# Nanobody design against a bacterial FeS cluster biogenesis domain-containing protein

Target sequence: MKQKQIFEITDNAAKQIIKSSESTDSKDWPLRIAVNVSEDGKFNYLMGFDQSKEEDLRLKINSVEIIISPDSMIHLKNCKLDFVELDKGKGTREFIFLNPNDPAYTPPDDSLDENITHDL

Starting nanobody (VHH): EVQLVESGGGLVQPGGSLTLSCAASGSTLRNYDLAWYRQAPGKKRELVAGINILGSTNYADSVKGRFTISRDNAKNSVYLQMNSLRAEDTAVYYCAVTKVSDPNNIHWGQGTLVTVSS

Co-folded model of the target and the binder:
């Protein structure tokens, strides 16, 4: 049972991360998630399997171990990582960061989500 | 440290194809996010394609459906297959790699020139 919602991943993302860790001989390594913020304020996201460091925030979410440095975590609070089909009918799936801290954040197609704003 | 050697650039006619290669030495690429950037004269360097260690890819809108990035960890290399080339694809193309533990330290190749001209 989660008591803090500081970073999340969906089931779809977790499944893909596990699949990737097996194909790269990295199943003993947590997934590091990092953010570089450019001089013009753009967020650049990085993901890779890495050994944990003492200063890392360590999370276990949906059977996936994730590490995030303090410098990156300030940009990832309340962020959700998903693995979704972006182009309907193409079948291609990509990782997306649903990150309210990112100035370029545009909600997915369900940003007009009738479930959230219906008659409320 | 990691050194990158690009190859495959050259002169090609519109509609043609090229494959760019980038071979790394001094470090294994398995822990790196890999990318190709390009810079045309008088323009900002722009991301063309990226591939992370999870195999997830991303492309600039201008190249989607025409370019394909791939990685081969056994050969310690990253590739860019460029098809249906257009004059606006003319640029110096750079291989770039970034270690996820050091996201502010991008390692760049020297670049390879691609010229698309009749």
């Amino acid at each position: 049972m989660k008591q803090k919602q500081i970073f999340e991943i969906t089931d779809n993302a977790a499944k893909q991360i596990i699949k990737s860790s097996e194909s790269t001989d990295s199943k003993d390594w947590p997934l590091r998630i990092a953010v570089n913020v450019s001089e013009d304020g753009k967020f650049n996201y990085l993901m890779g399997f890495d050994q944990s460091k003492e200063e890392d925030l360590r999370l276990k979410i949906n059977s996936v171990e994730i590490i995030i440095s303090p410098d990156s975590m300030i940009h990832l609070k309340n962020c959700k990582l998903d693995f979704v089909e972006l182009d309907k009918g193409k079948g291609t799936r990509e990782f997306i960061f649903l990150n309210p801290n990112d100035p370029a954040y545009t909600p997915p197609d369900d940003s007009l989500d009738e479930n959230i704003t219906h008659d409320l | 440290e990691v050194q990158l050697v690009e190859s495959g650039g050259g002169l090609v006619q519109p509609g043609g194809s090229l494959t760019l290669s980038c071979a790394a030495s001094g470090s294994t690429l398995r822990n790196y996010d890999l990318a190709w950037y390009r810079q045309a004269p008088g323009k900002k360097r722009e991301l063309v394609a990226g591939i992370n260690i999870l195999g997830s890819t991303n492309y600039a809108d201008s190249v989607k459906g025409r370019f394909t990035i791939s990685r081969d960890n056994a050969k310690n290399s990253v590739y860019l297959q460029m098809n249906s080339l257009r004059a606006e694809d003319t640029a110096v193309y750079y291989c770039a790699v970034t270690k996820v533990s050091d996201p502010n330290n991008i390692h760049w190749g020297q670049g390879t020139l691609v010229t698309v001209s009749s």

The site on the target, a bacterial FeS cluster biogenesis domain-containing protein, centred on the strand from Y45 to F49. Around it lay strand residues L31, R32, A34, N36 and F95, helix residues S20 and T24, and loop residues W29, D50 and K53. Numbering is sequential along each chain and follows no antibody scheme.

In the starting binder, D33 of CDR1 lay against target L46 and hydrogen-bonded to the target's M47 backbone, while binder R30 bonded to the backbone of target T24. In CDR2, I53 covered target G48 and F49, S56 met target F95, and L54 sat among target S20, L31, M47, F49 and F95. CDR3 brought T98, V100 and P103 against target L46, and its N104 hydrogen-bonded to target N36.

All structures and binding outcomes described here came from a structure prediction model, and none was measured. Each round edited the best design so far, called the reference, and was compared with it.

Round 1. S101A, in CDR3, made the design less likely to bind, by the model. The serine had only grazed target R32, D50 and K53, yet with alanine the binder could not be placed confidently. A hydroxyl may have suited that charged patch better than a bare methyl group, though such light contacts did not fully explain the loss. The starting design remained the reference.

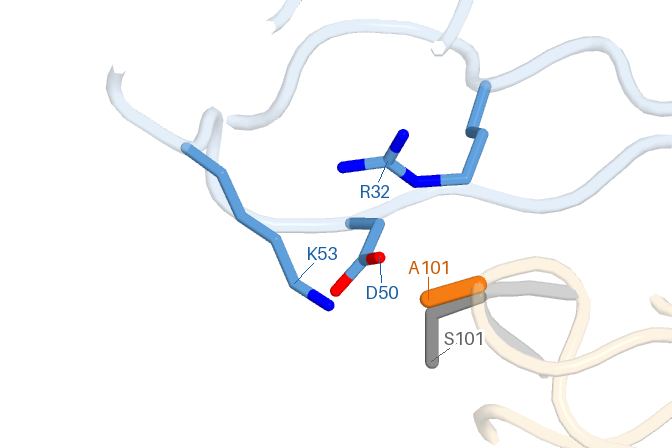
S101A, with the old side chain in gray, the new one in orange, and target R32, D50 and K53 in blue. The close-ups each come from a single predicted structure, whose polar contacts are dashed; the text counts only contacts that most of the models share.

Round 2. The CDR3 edit N104T was inferior by the score and was dropped. Asparagine had hydrogen-bonded to target N36, whereas the threonine variant yielded no reliable complex. Threonine can also form hydrogen bonds, but its shorter, branched side chain may have been unable to reach the same partner.

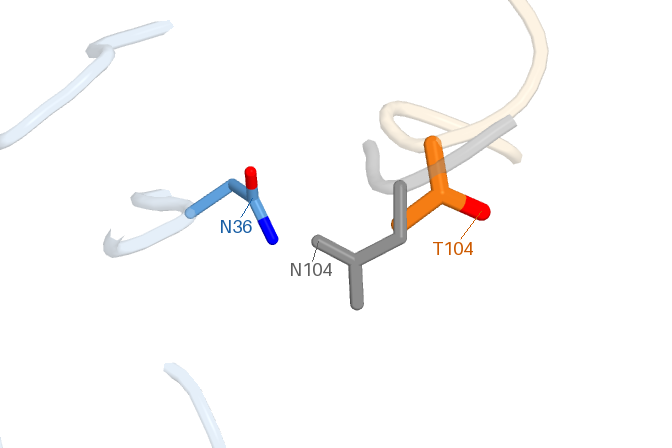
N104T beside target N36.

Round 3. With D33V/I53S, in CDR1 and CDR2, the design was more likely to bind, by the model, and became the reference. V33 kept the contact with target L46 but could not make aspartate's hydrogen bond to the M47 backbone. S53 exchanged isoleucine's packing over target G48 and F49 for a hydrogen bond to the F49 backbone. Elsewhere, binder R30 moved from target T24 to W29, binder N31 gained a hydrogen bond and packing with target D50, and binder V100 lost target L46 and M47. Removing a charge beside a leucine or reducing bulk against the strand could each have helped, and the paired edit did not separate them.

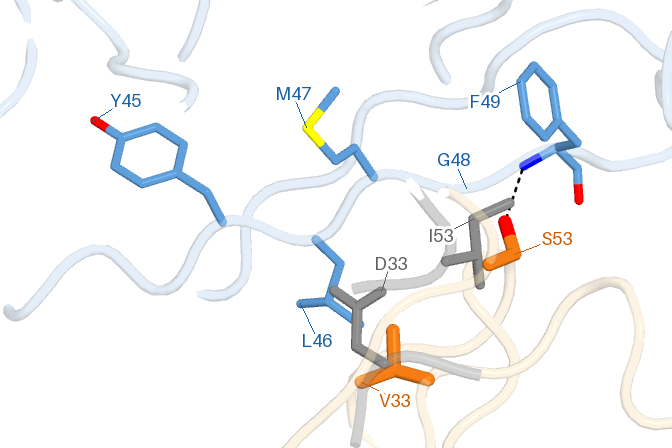
D33V/I53S along target Y45, L46, M47, G48 and F49.

Round 4. V33N, in CDR1, was superior by the score and was carried forward. Asparagine stayed against target L46 and restored the hydrogen bond to the M47 backbone. Binder S53 switched its bond from the backbone of target F49 to that of M47. Binder S56 and V100 gained packing with target F95 and M47 respectively, while binder N31 lost its packing with target D50. A neutral amide plausibly suited this spot because it could pair with the strand's backbone without placing a charge beside the leucine.

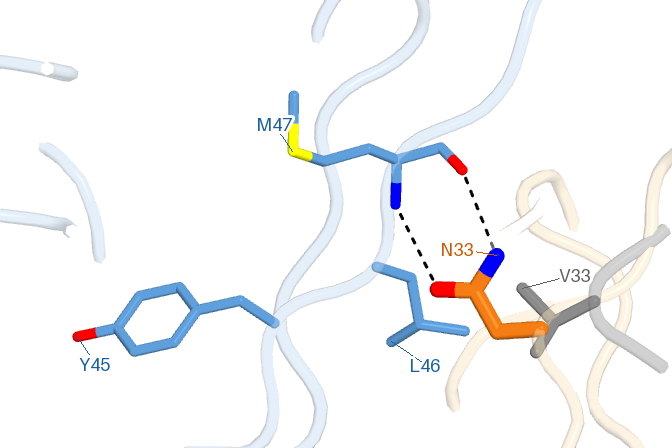
V33N with target Y45, L46 and M47.

Round 5. N52Y/S56M, both in CDR2, left the design far less likely to bind, by the model, and neither edit was kept. N52 had made a glancing contact with target M47, and S56 had rested on target F95. The variant's position on the target was uncertain, so its contacts could not be read. Larger side chains on either side of binder L54 may have kept the loop from seating, but the blame could not be assigned to one of them.

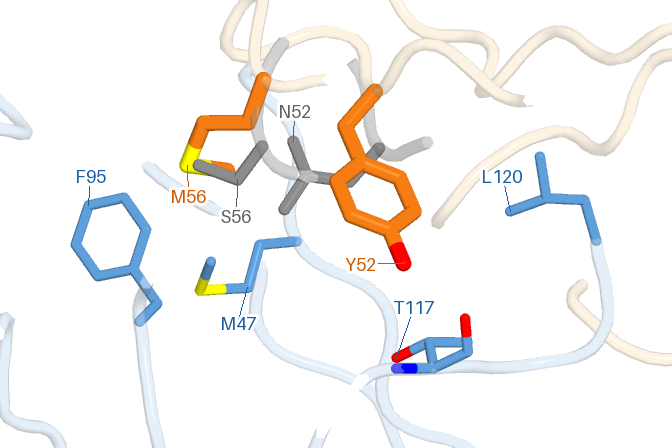
N52Y/S56M with target M47, F95, T117 and L120.

Round 6. N31S/S53I, in CDR1 and CDR2, was far inferior by the score, and the reference stood. N31 had lightly touched target F49 and D50, and S53 had hydrogen-bonded to the target's M47 backbone. No dependable arrangement emerged for the variant. An isoleucine side chain cannot make that bond, and it returned the bulk removed in round 3, which offered a likely explanation. Shortening binder residue 31 may also have contributed.

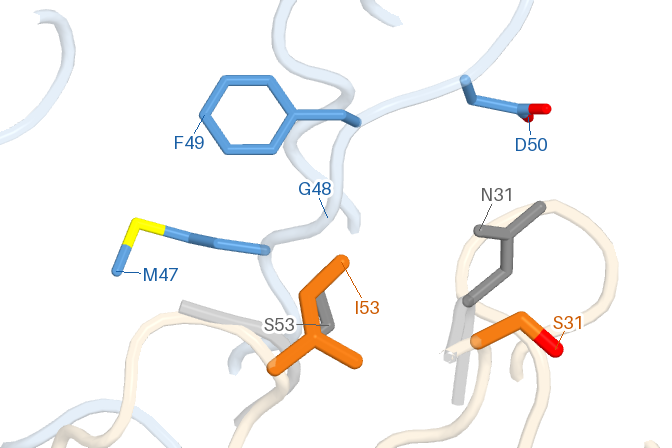
N31S/S53I near target M47, G48, F49 and D50.

Round 7. N33Y/N52D, in CDR1 and CDR2, gave a design less likely to bind, by the model, and was set aside. Y33 still lay against target L46 but lacked the hydrogen bond to the M47 backbone. D52 merely brushed target M47, as asparagine had. The ring may have been too large for its place beside the strand, and the aspartate added a charge with no evident partner.

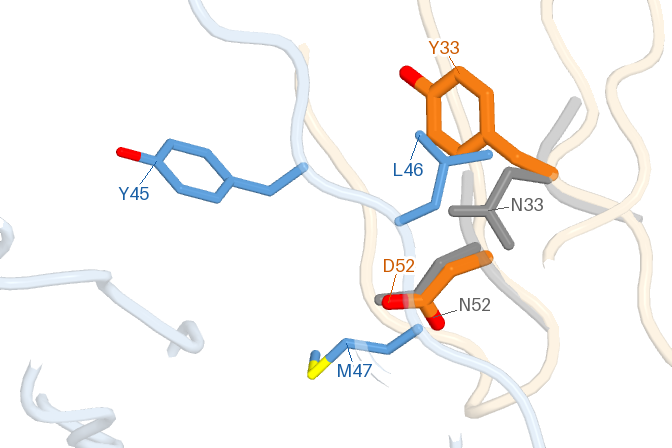
N33Y/N52D beside target Y45, L46 and M47.

Round 8. The CDR1 pair R30K/N31Y was inferior by the score and was not adopted. Lysine, like arginine, made only faint contact with target T24. Y31 traded asparagine's marginal contacts with target F49 and D50 for an equally marginal one with W29, and binder V100 lost its packing against target D50. The aromatic ring apparently found little to cover at this edge of the site, although these small changes explained the outcome only in part.

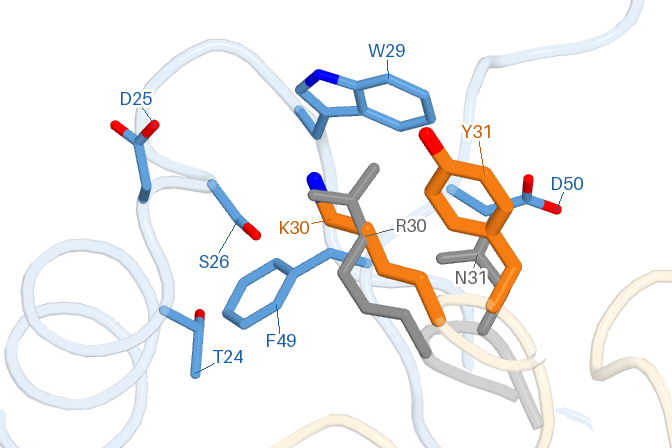
R30K/N31Y with target T24, W29, F49 and D50.

Round 9. After N33Y/N104L, in CDR1 and CDR3, the design was far less likely to bind, by the model, so the reference was unchanged. Y33 lost the bond to the target's M47 backbone and scarcely reached L46. L104 lay against target N36 but could not hydrogen-bond to it. Binder S53 moved its bond from the backbone of target M47 to that of F49, and binder P103 came off target A34. Giving up polar anchors in two loops at once probably outweighed the added hydrophobic surface.

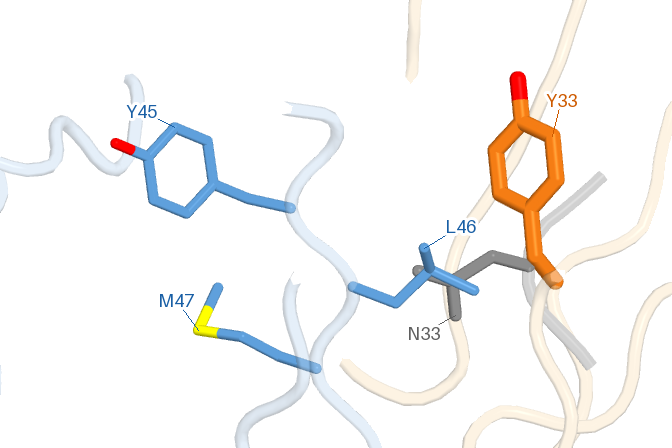
N33Y with target Y45, L46 and M47.

Round 10. S53G/N104D, in CDR2 and CDR3, was far superior by the score and became the reference. Where serine had bonded to the backbone of target M47, G53 did so through its own backbone. D104 preserved the hydrogen bond to target N36. Binder L54 added target I17 to its contacts, while binder V100 lost target M47 and G48. Having no side chain, glycine may have let CDR2 lie closer to the strand and seat the leucine more deeply, and a carboxylate can be a stronger hydrogen-bond acceptor than an amide. Neither edit was tested alone, so the gain belonged to the pair.

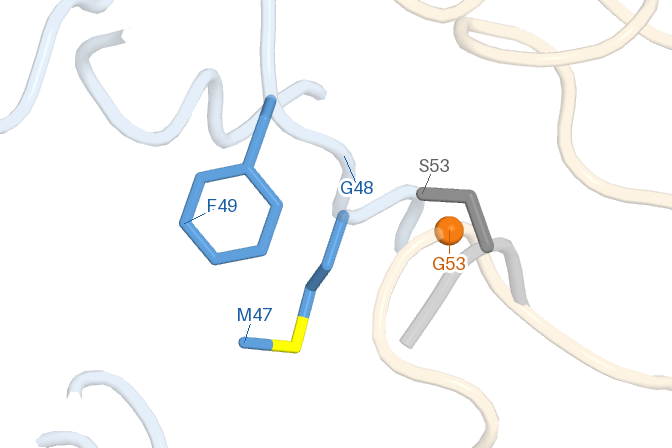
S53G beside target M47, G48 and F49.

Round 11. L54W, in CDR2, made the design far less likely to bind, by the model, and was discarded. Leucine had occupied a largely hydrophobic pocket formed by target I17, S20, L31, M47, F49 and F95, with its backbone hydrogen-bonded to S20. With tryptophan, the model found no convincing placement for the binder. This pocket between helix and strands was probably too tight for a broad, rigid indole, however hydrophobic.

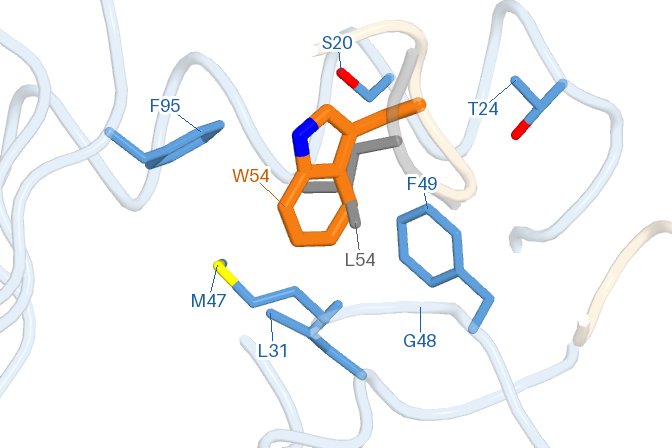
L54W among target S20, T24, L31, M47, F49 and F95.

Round 12. On its own, the CDR1 edit N33Y was far inferior by the score, and asparagine stayed. Tyrosine gave up both the packing with target L46 and the bond to the M47 backbone, meeting the target's C-terminal L120 instead. The binder shifted, its L54 losing target I17 and its V100 gaining target M47. This isolated tyrosine as harmful here, probably because its bulk displaced the binder, and suggested that it had contributed to the losses in rounds 7 and 9.

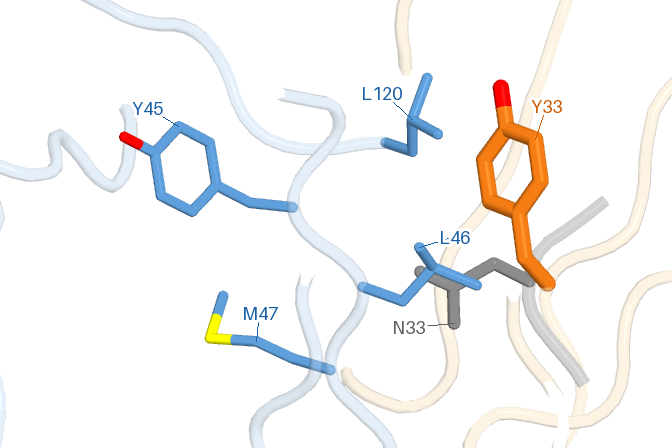
N33Y with target Y45, L46, M47 and L120.

Round 13. With K99V/S101R in CDR3, the design was far less likely to bind, by the model, and both edits were dropped. K99 had skimmed target L46, and V99 made no consistent target contact. S101 had rested against target R32. Its replacement packed against target R32 and K53, formed a salt bridge with D50 and bonded to the Q51 backbone, but also brought a positive charge close to R32. Binder V100 gained target L46 and M47, while binder P103 lost target L46. Charge repulsion may have outweighed the new bonds, or the valine may have altered the loop's shape.

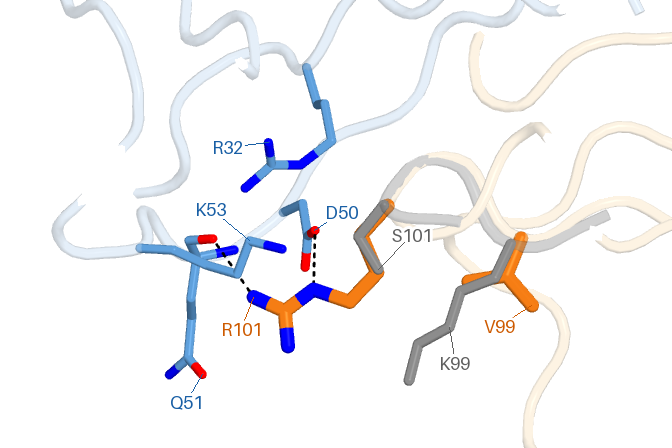
K99V/S101R with target R32, D50, Q51 and K53.

Round 14. S101W, in CDR3, proved far inferior by the score and was not kept. Serine had packed only against target R32, whereas tryptophan spread over target R32, A34, L46, M47, G48 and D50. Meanwhile, binder N33 and T98 both lost their packing with target L46, and binder L54 lost target I17. The ring appeared to win its own contacts at the expense of established ones in all three loops.

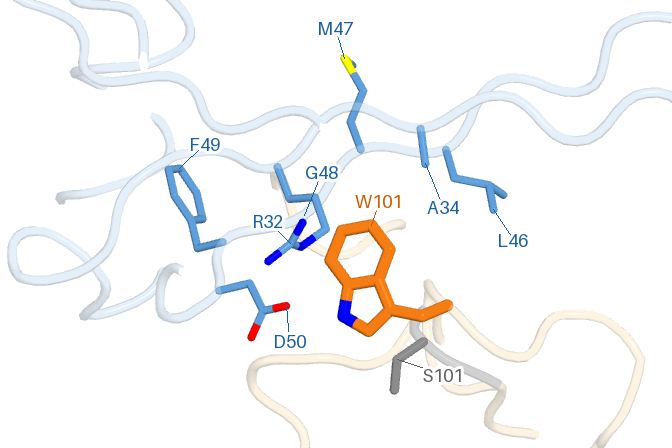
S101W, with the old binder laid onto the new pose, near target R32, A34, L46, M47, G48 and D50.

Round 15. The CDR3 edit P103G left the design less likely to bind, by the model, so proline was retained. It had sat against target A34, V35 and L46, while glycine only grazed N36 and L46. Binder N33 lost its packing with target L46, and both it and binder G53 lost their bonds to the target's M47 backbone. A new salt bridge from binder R30 to target D28 did not compensate, nor did packing of binder N31 with target W29 and binder V100 with target L46. Proline probably supplied both a nonpolar surface and a stiffness that helped keep the binder aligned with the strand.

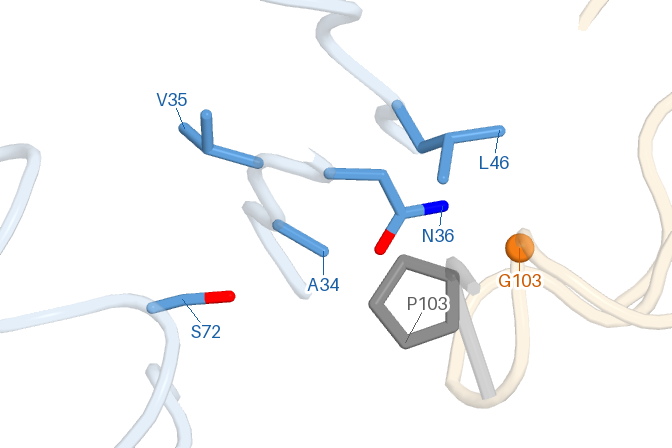
P103G with target A34, V35, N36, L46 and S72.

Round 16. N33V, in CDR1, was about level with the reference by the score and did not replace it. Valine lost the bond to the target's M47 backbone but kept L46 and added L120. Asparagine's advantage in round 4 therefore seemed to depend on the rest of the binder. The extra packing may have offset the lost bond, or that bond may have mattered less after S53G/N104D.

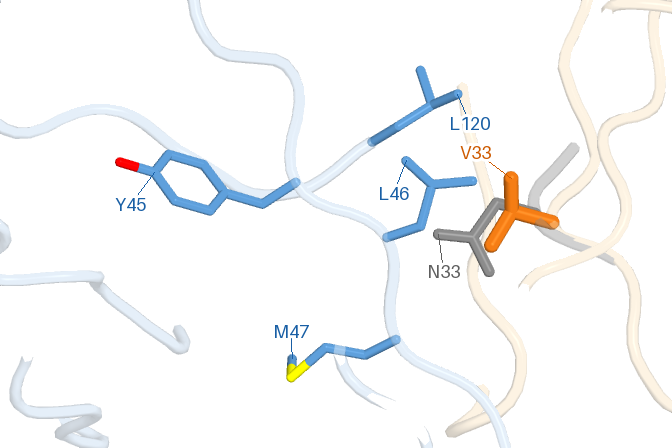
N33V beside target Y45, L46, M47 and L120.

The best design overall was the reference from round 10, which differed from the start by D33N/I53G/N104D. It was far more likely to bind than the starting design, by the model, and its interface was predicted with confidence.

Final sequence: EVQLVESGGGLVQPGGSLTLSCAASGSTLRNYNLAWYRQAPGKKRELVAGINGLGSTNYADSVKGRFTISRDNAKNSVYLQMNSLRAEDTAVYYCAVTKVSDPDNIHWGQGTLVTVSS

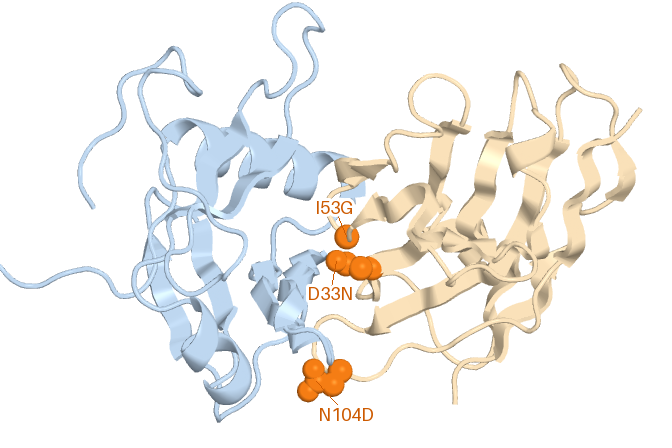
The whole final complex, with the target in pale blue, the binder in pale orange and the D33N/I53G/N104D positions as orange spheres.

Overall, the predictions favored a binder that lay close along the target's L46 to F49 strand, hydrogen-bonded to the M47 backbone and filled the neighbouring hydrophobic pocket. In CDR2, that meant leucine at 54 for the pocket and a very small residue at 53, with glycine in the best design, although edits at 53 were only ever tested in pairs. Binder position 33 needed a compact side chain against target L46: asparagine added a backbone bond, and valine did about as well in the final context. In CDR3, the model preferred serine at 101 beside target R32, proline at 103 against target A34, V35 and L46, and aspartate or asparagine at 104 to hydrogen-bond with target N36.

The predictions disfavored large aromatic residues at binder positions 33, 54 and 101, as well as alanine at 101, glycine at 103 and threonine at 104. Paired edits that enlarged binder residues 52 and 56, added a ring at 31 or put arginine beside target R32 also fared poorly, with less certain attribution. New contacts made by a bulky side chain generally counted for less than an undisturbed fit along the strand and in the pocket.